# Shaping a minibinder against cytochrome c oxidase assembly factor 6

The target is cytochrome c oxidase assembly factor 6 from Trypanosomatidae, possibly just one domain of it. Its binding site is mostly helical, with some loop, and mixes nonpolar and charged side chains.

Target sequence: MQNAKKREVCYETRDAFHKCLDTLPEDAEKECASQKRLFEQSCPKSWVAYFEKQREREVILQLQVEQYKGR

Starting binder, 91 residues: QTLAEYLHQVLGRVAAKSAAKAARLRELIELARKDEASDAEINEAIDLMASGFPNPESQERARQIMRRQKLRIRRGLKELGELMASGVLPQ

Computed backbone of the complex, before any changes:
Amino acid sequence: MQNAKKREVCYETRDAFHKCLDTLPEDAEKECASQKRLFEQSCPKSWVAYFEKQREREVILQLQVEQYKGR
Amino acid sequence: QTLAEYLHQVLGRVAAKSAAKAARLRELIELARKDEASDAEINEAIDLMASGFPNPESQERARQIMRRQKLRIRRGLKELGELMASGVLPQ
């Protein structure tokens, strides 16, 4: 499989997984498990870690905004 | 800053407000470290963490943010538990 095609599949599965999580927060572990598996299988392990770290950073920033606003 | 390190700061804010809530949150963090926390127990941890925010409106929004990202919160609490158990972060 060509590198450009592999990158495209990785990004598509990442976006599908992140969209599932954003849509189904209460049961996301159960409801998004297949999307998670496909994302992790389609992307290099280091890229998975990088994308997940970026999503964590977004969560932290959202919570920091609430800490600041609520002062 | 990692999510685990951020959640440790949140634990500190909860402890400043309520020793009892912090004690319970530490119990839930240990359950998460051991991969033994139920969905209800993660929801309880989220509620306790939200109580560390300044006012009811911020607490509700923080609760919603964390519930939307529960998979990441669960992993962050597990990593926090590992850091606390290893001595990298204080209890």

All structures and binding changes here are computed predictions, unconfirmed by measurement. At each step a script mutates the parent, the best design so far. Mutated residues are always the binder's, and the partners they touch are the target's.

## Binder helices 1 and 4

Q: Step 1 changes Ile65 to Ser, Gln69 to Tyr and Lys70 to Arg. Ile65 rests on target Gln62 and Leu63, Gln69 hydrogen-bonds to Asp22 and touches Val59, and Lys70 forms a salt bridge with Glu26. What would you expect for binding?

A: It is predicted to weaken, so the parent stays. Ser65 hydrogen-bonds to Gln62 but leaves Leu63, Tyr69 trades Asp22 for Arg55, and Arg70 touches Glu26 without a salt bridge. Any of these losses could contribute.

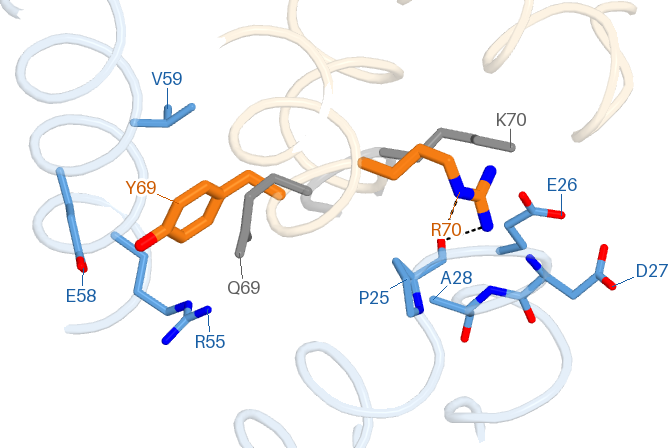
Gln69 to Tyr and Lys70 to Arg near target Glu26, Arg55 and Val59, with old side chains gray, new ones orange and target residues blue. Only one of the repeated predictions is pictured each time, with dashes for its possible hydrogen bonds; some don't hold up in repeat predictions, and the text doesn't count them.

Q: Step 2 changes Leu3 to Asn, Arg67 to Phe and Leu71 to Arg. Leu3 touches target Glu56 and Ile60, Arg67 pairs with Glu26, and Leu71 lies against Phe17, Leu21, Glu29 and Lys36. Does the binder stick better?

A: No, predicted binding is far worse, and the parent stays. Asn3 keeps only Ile60, Phe67 grazes Glu26, and Arg71 keeps only Glu29. Abandoning the nonpolar Phe17 and Leu21 is a plausible cost, though not isolated here.

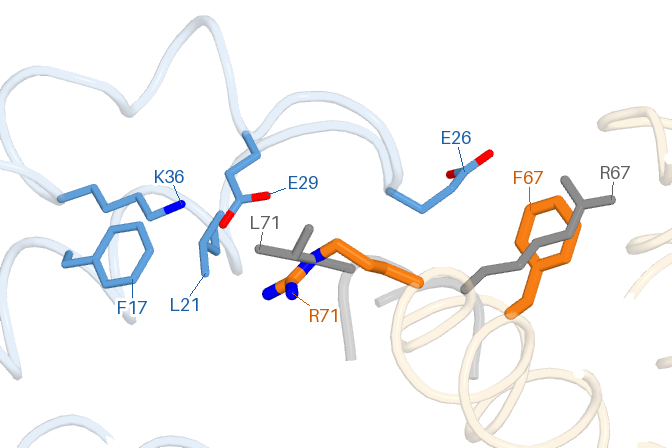
Leu71 to Arg and Arg67 to Phe near target Phe17, Leu21, Glu26 and Glu29.

Q: Step 3 changes Tyr6 to Phe, Gln69 to Asn and Arg72 to Leu. Tyr6 covers target Ile60, Leu63 and Gln64, and Gln69 meets Asp22 and Val59. Arg72 bonds to His18 and Glu52 but lies against the like-charged Arg55. Worth it?

A: Not for binding; little change is expected, and the parent stays. Phe6 adds Gln67, Asn69 hydrogen-bonds to Arg55 instead of Asp22, and Leu72 rests on Arg55 and Glu56. Relief from repulsion may offset the lost polar bonds.

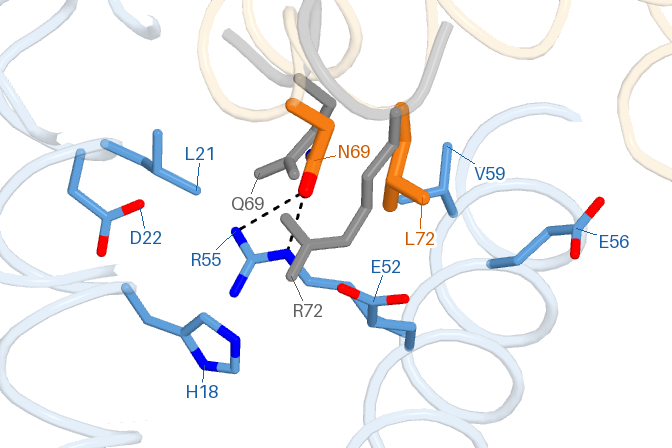
Arg72 to Leu and Gln69 to Asn near target Asp22, Glu52 and Arg55.

## Around target Leu63 and Glu66

Q: Step 4 changes Tyr6 to Met and Ile65 to Trp. Both old residues touch target Leu63, with Tyr6 also on Ile60 and Gln64, and Ile65 on Gln62. What should happen to binding?

A: It is predicted to weaken sharply, so both mutations are dropped. Met6 exchanges Ile60 for Gln67, while Trp65 adds Val59. Losing Ile60 or accommodating the bulky Trp may be costly, but the contacts do not settle it.

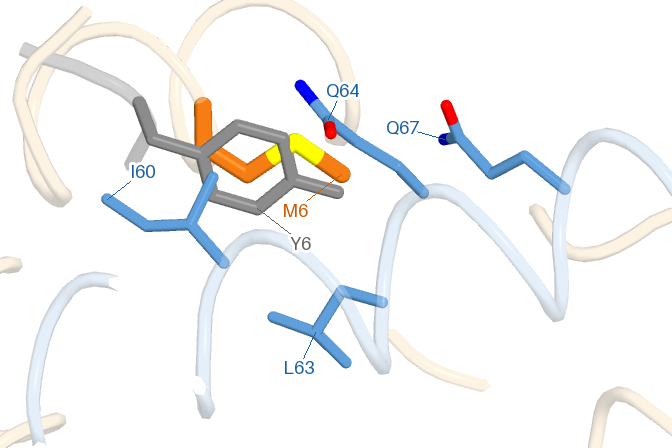
Tyr6 to Met near target Ile60, Leu63, Gln64 and Gln67.

Q: Step 5 changes Phe53 to Leu and Arg67 to Pro. Phe53 reaches from a loop onto target Leu63, Glu66 and Gln67, and Arg67 pairs with Glu26. Does the binder hold more tightly?

A: No, modelled binding is far worse, and the parent stays. Leu53 misses Leu63, and Pro67 has no lasting partner. Proline lacks a backbone amide hydrogen, so it may also distort helix 4.

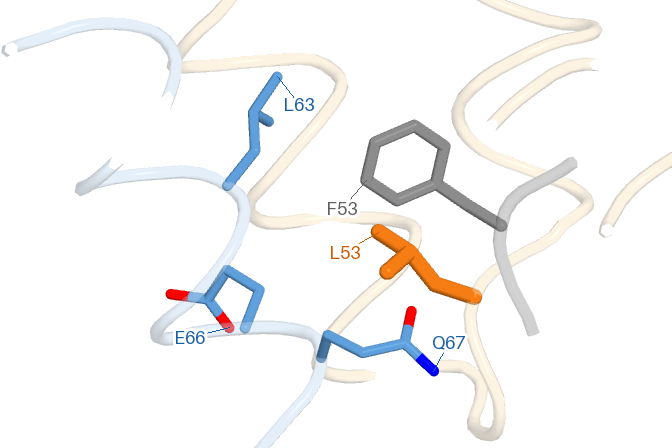
Phe53 to Leu near target Leu63, Glu66 and Gln67.

Q: Step 6 changes Arg61 to Lys and Arg68 to His. Arg61 forms a salt bridge with target Glu66 near the like-charged Lys69, and Arg68 touches Pro25 and bonds to the Asp22 backbone. Worth making?

A: Not for binding, which is predicted to stay about level, so the parent remains. Lys61 touches Glu66 without the bridge, and His68 only brushes the target. The lost bonds seem to contribute little.

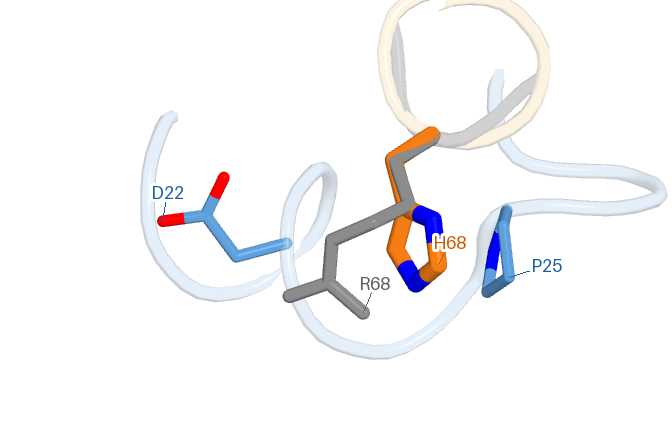
Arg68 to His near target Asp22 and Pro25.

## Along binder helix 4

Q: Step 7 changes only Leu71 to Tyr. The leucine sits against target Phe17, Leu21, Glu29 and Lys36. What effect would you expect?

A: Binding is predicted to strengthen, and this design becomes the parent. Tyr71 keeps Phe17, Leu21 and Glu29 but no longer leans on Lys36. Its list of partners does not explain the gain, though a broad ring may cover this partly nonpolar patch better than Leu or Arg.

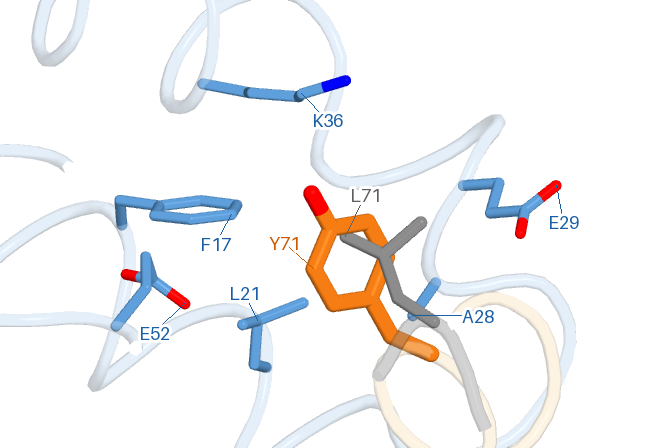
Leu71 to Tyr near target Phe17, Leu21, Glu29 and Lys36.

Q: Step 8 changes Lys70 to Ala and Arg75 to Glu. Lys70 pairs with target Glu26, while Arg75 now sits near the like-charged Lys36. Does the binder stick better?

A: No, predicted binding is worse, and the parent stays. Ala70 just grazes Glu29, and Glu75 finds no stable partner. Removing two positive charges near the target's glutamates may outweigh any relief at Lys36.

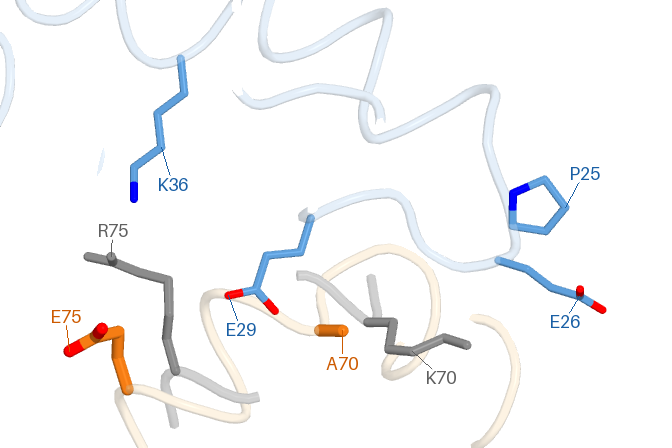
Lys70 to Ala and Arg75 to Glu near target Glu26, Glu29 and Lys36.

Q: Step 9 changes Arg13 to Glu, Ser58 to Asn and Met66 to Leu. Arg13 hydrogen-bonds to target Gln67, Ser58 touches Glu66, and Met66 rests on Leu63. Worth it?

A: Not for binding; no real change is expected, and the parent stays. Glu13 nearly loses Gln67, Asn58 gains a hydrogen bond to Glu66, and Leu66 keeps Leu63. The polar gain and loss may cancel.

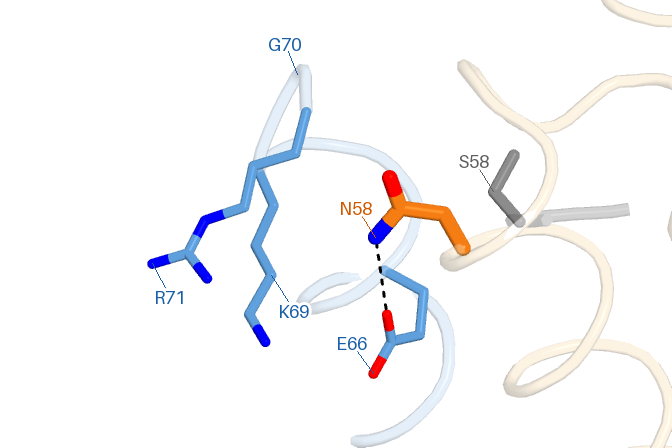
Ser58 to Asn near target Glu66 and Lys69.

Q: Step 10 changes Tyr6 to Leu, Ser58 to Pro and Arg72 to Tyr. Tyr6 covers target Ile60, Leu63 and Gln64, Ser58 touches Glu66, and Arg72 pairs with Glu52 while pressing on Arg55. What would you expect?

A: Stronger binding is predicted, and the new parent carries all three. Leu6 keeps Ile60 and Leu63, and Pro58 keeps Glu66. Tyr72 lies against Leu21, Glu52 and Arg55, hydrogen-bonding to the last two. An uncharged ring with a hydroxyl plausibly suits this mixed surface, though the credit cannot be divided.

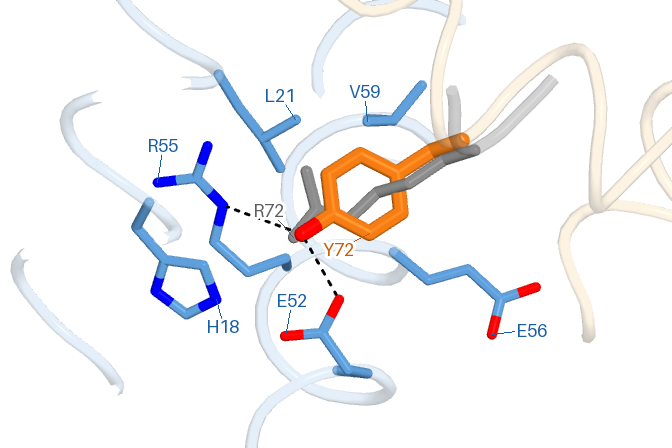
Arg72 to Tyr near target Leu21, Glu52 and Arg55.

## The target's C-terminal stretch

Q: Step 11 changes Gln1 to Lys. In this parent, Gln1 hydrogen-bonds to target Gln64. Does binding improve?

A: No, predicted binding stays roughly where it was, and the parent is kept. Lys1 only skims Ile60 and Gln64. A bond from a presumably mobile chain end may be worth little.

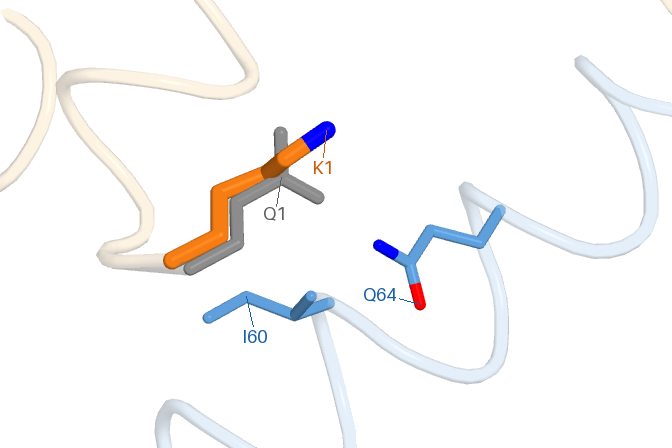
Gln1 to Lys near target Ile60 and Gln64.

Q: Step 12 changes Leu6 to Ile and Pro54 to Ala. Leu6 rests on target Ile60 and Leu63, and Pro54 on Gln67 and Gly70. Worth making?

A: Not for binding; little change is predicted, and the parent stays. Ile6 keeps both partners and adds Gln64, while Ala54 retains only Gly70. The nonpolar cover that probably matters is preserved.

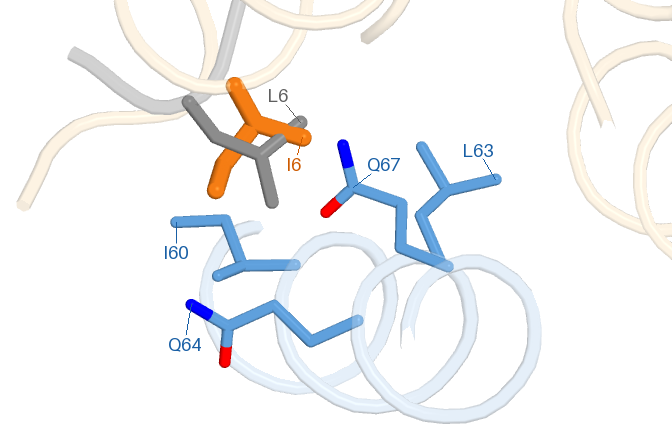
Leu6 to Ile near target Ile60, Leu63 and Gln64.

Q: Step 13 changes Pro58, which touches target Glu66, to Ile. What should that do to binding?

A: Probably nothing, by the prediction, so the parent stays. Ile58 touches Glu66 and also Lys69. The position seems tolerant, with no special need for proline.

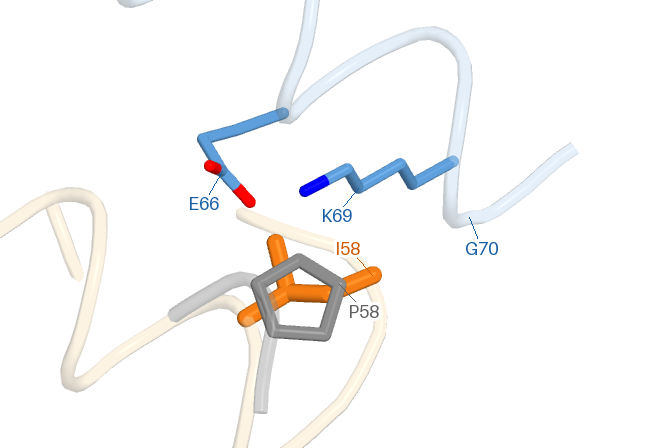
Pro58 to Ile near target Glu66 and Lys69.

## From target Leu21 across to Leu63

Q: Step 14 changes Arg68 to Leu and Arg75 to Glu. Arg68 now rests on target Leu24, and Arg75 lies near Lys36. Does the binder stick better?

A: No, modelled binding is worse, and the parent stays. Leu68 keeps Leu24, but Glu75 sits near the like-charged Glu29. As in step 8, a more negative binder may suit this acidic neighbourhood poorly, although Glu75 is not tested alone.

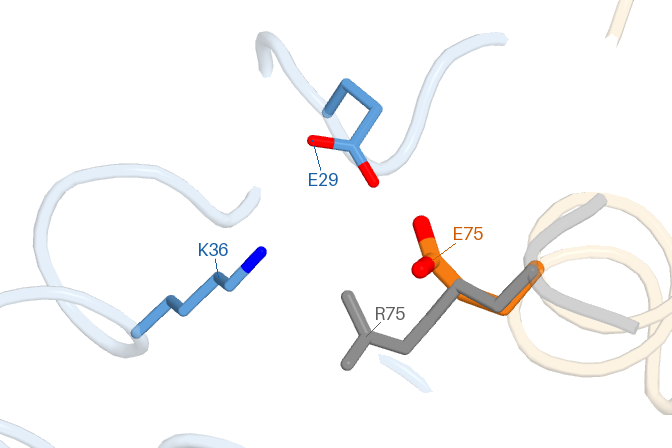
Arg75 to Glu near target Glu29 and Lys36.

Q: Step 15 changes Leu3 to Phe, Ala4 to Val and Tyr72 to Arg. Leu3 touches target Glu56 and Ile60, Ala4 grazes Glu56, and Tyr72 spans Leu21, Glu52 and Arg55. Worth it?

A: Probably not; predicted binding falls steeply, and the parent stays. Phe3 keeps its partners but loses a backbone hydrogen bond, and Val4 makes no lasting contact. Arg72 forms salt bridges with Glu52 and Glu56, yet leaves Leu21 and faces Arg55. Binder Tyr71 also loses Phe17 and Ala28, suggesting that the bridges cannot replace aromatic packing.

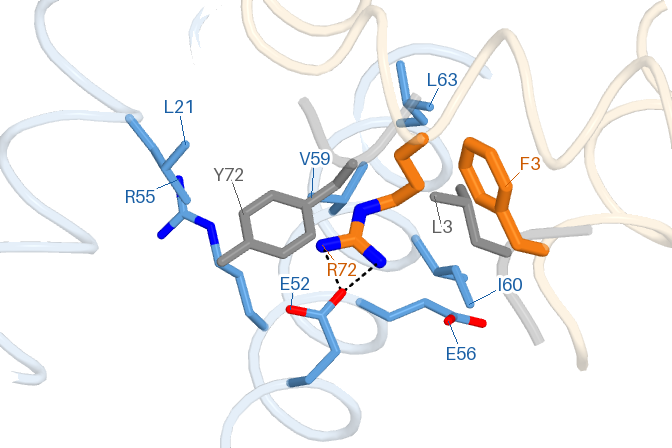
Tyr72 to Arg and Leu3 to Phe near target Leu21, Glu52, Arg55, Glu56 and Ile60.

Q: Step 16 changes Thr2 to Asp, Pro58 to Ala and Tyr72 to Leu. Thr2 brushes target Glu56 and Ile60, Pro58 touches Glu66, and Tyr72 touches Leu21 and bonds to Glu52 and Arg55. What would you expect?

A: Much weaker binding is predicted, so the parent stays. Asp2 pairs with Lys53 but approaches the like-charged Glu56, Ala58 keeps Glu66, and Leu72 touches only Arg55. Losing tyrosine is a likely cause: with step 3, this suggests Leu roughly matches Arg here, and both trail Tyr.

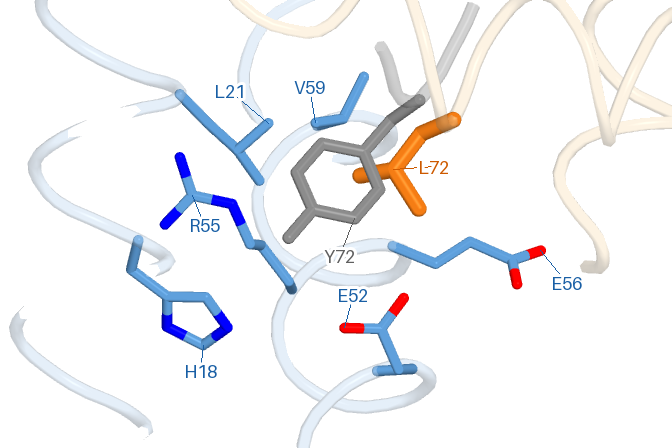
Tyr72 to Leu near target Leu21, Glu52 and Arg55.

Q: Step 17 changes Asn43 to Leu and Gln69 to Asn. Asn43, in helix 3, has no stable target contact, and Gln69 rests on Val59. Does the binder hold more tightly?

A: Yes, predicted binding improves, and both mutations enter the parent. Leu43 still lacks a partner and Asn69 still touches Val59, so neither directly explains the gain. A small rearrangement may help, since binder Arg68 now hydrogen-bonds to target Gln62, and binder Lys70 to the Pro25 backbone. Asn69 also appeared in step 3, among different mutations, with no net benefit.

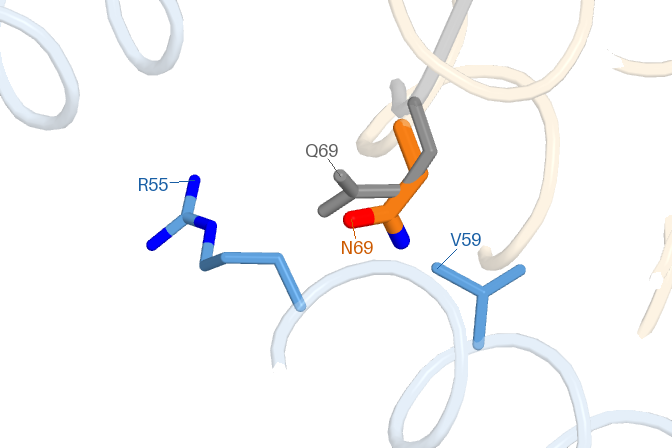
Gln69 to Asn near target Arg55 and Val59.

Q: Step 18 changes Met66, which lies on target Leu63, to Ile. Worth making?

A: Not for binding; no change is expected, and the parent stays. Ile66 keeps Leu63, as Leu did in step 9, so several aliphatic side chains seem to serve.

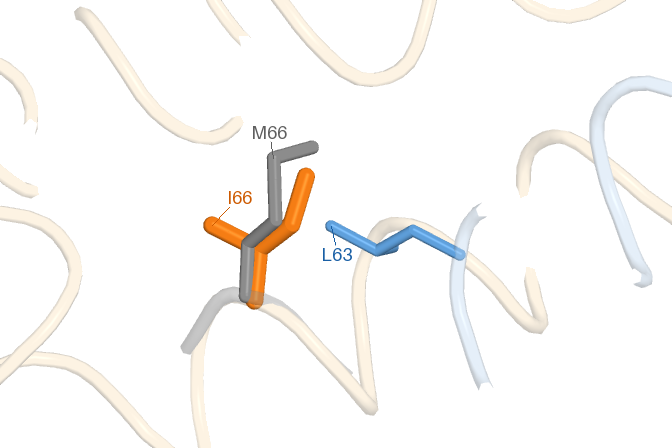
Met66 to Ile beside target Leu63.

## The whole interface

The best design comes from step 17 and carries Leu6, Leu43, Pro58, Asn69, Tyr71 and Tyr72. It is predicted to bind far better than the starting binder, with a confidently modelled interface.

Final sequence: QTLAELLHQVLGRVAAKSAAKAARLRELIELARKDEASDAEILEAIDLMASGFPNPEPQERARQIMRRNKYYIRRGLKELGELMASGVLPQ

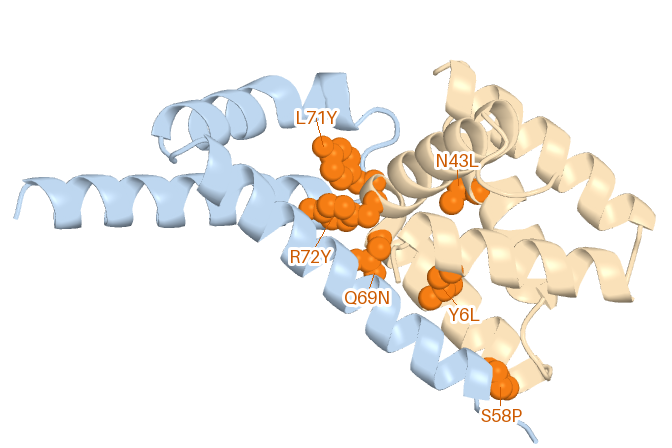
The final complex, with the target pale blue, the binder pale orange and side chains that differ from the start as orange spheres.

The predictions favor tyrosines at binder positions 71 and 72. Tyr71 covers target Phe17, Leu21 and Ala28 and hydrogen-bonds to Lys36, and it is the only gain isolated to one mutation. Tyr72 spans target Leu21, Glu52 and Arg55, hydrogen-bonding to Glu52.

They also favor nonpolar cover over target Ile60 and Leu63, from binder Leu3, Leu or Ile at 6, Phe53, Ile65, and Met, Leu or Ile at 66. Binder Lys70 and Arg75 appear worth keeping, while positions 1, 54 and 58 look tolerant.

On evidence from combined mutations, the predictions argue against Arg at binder 71, Arg or Leu replacing Tyr72, Glu at 75, Ser or Trp at 65, and Pro at 67. Overall they favor preserving nonpolar packing over trading it for salt bridges.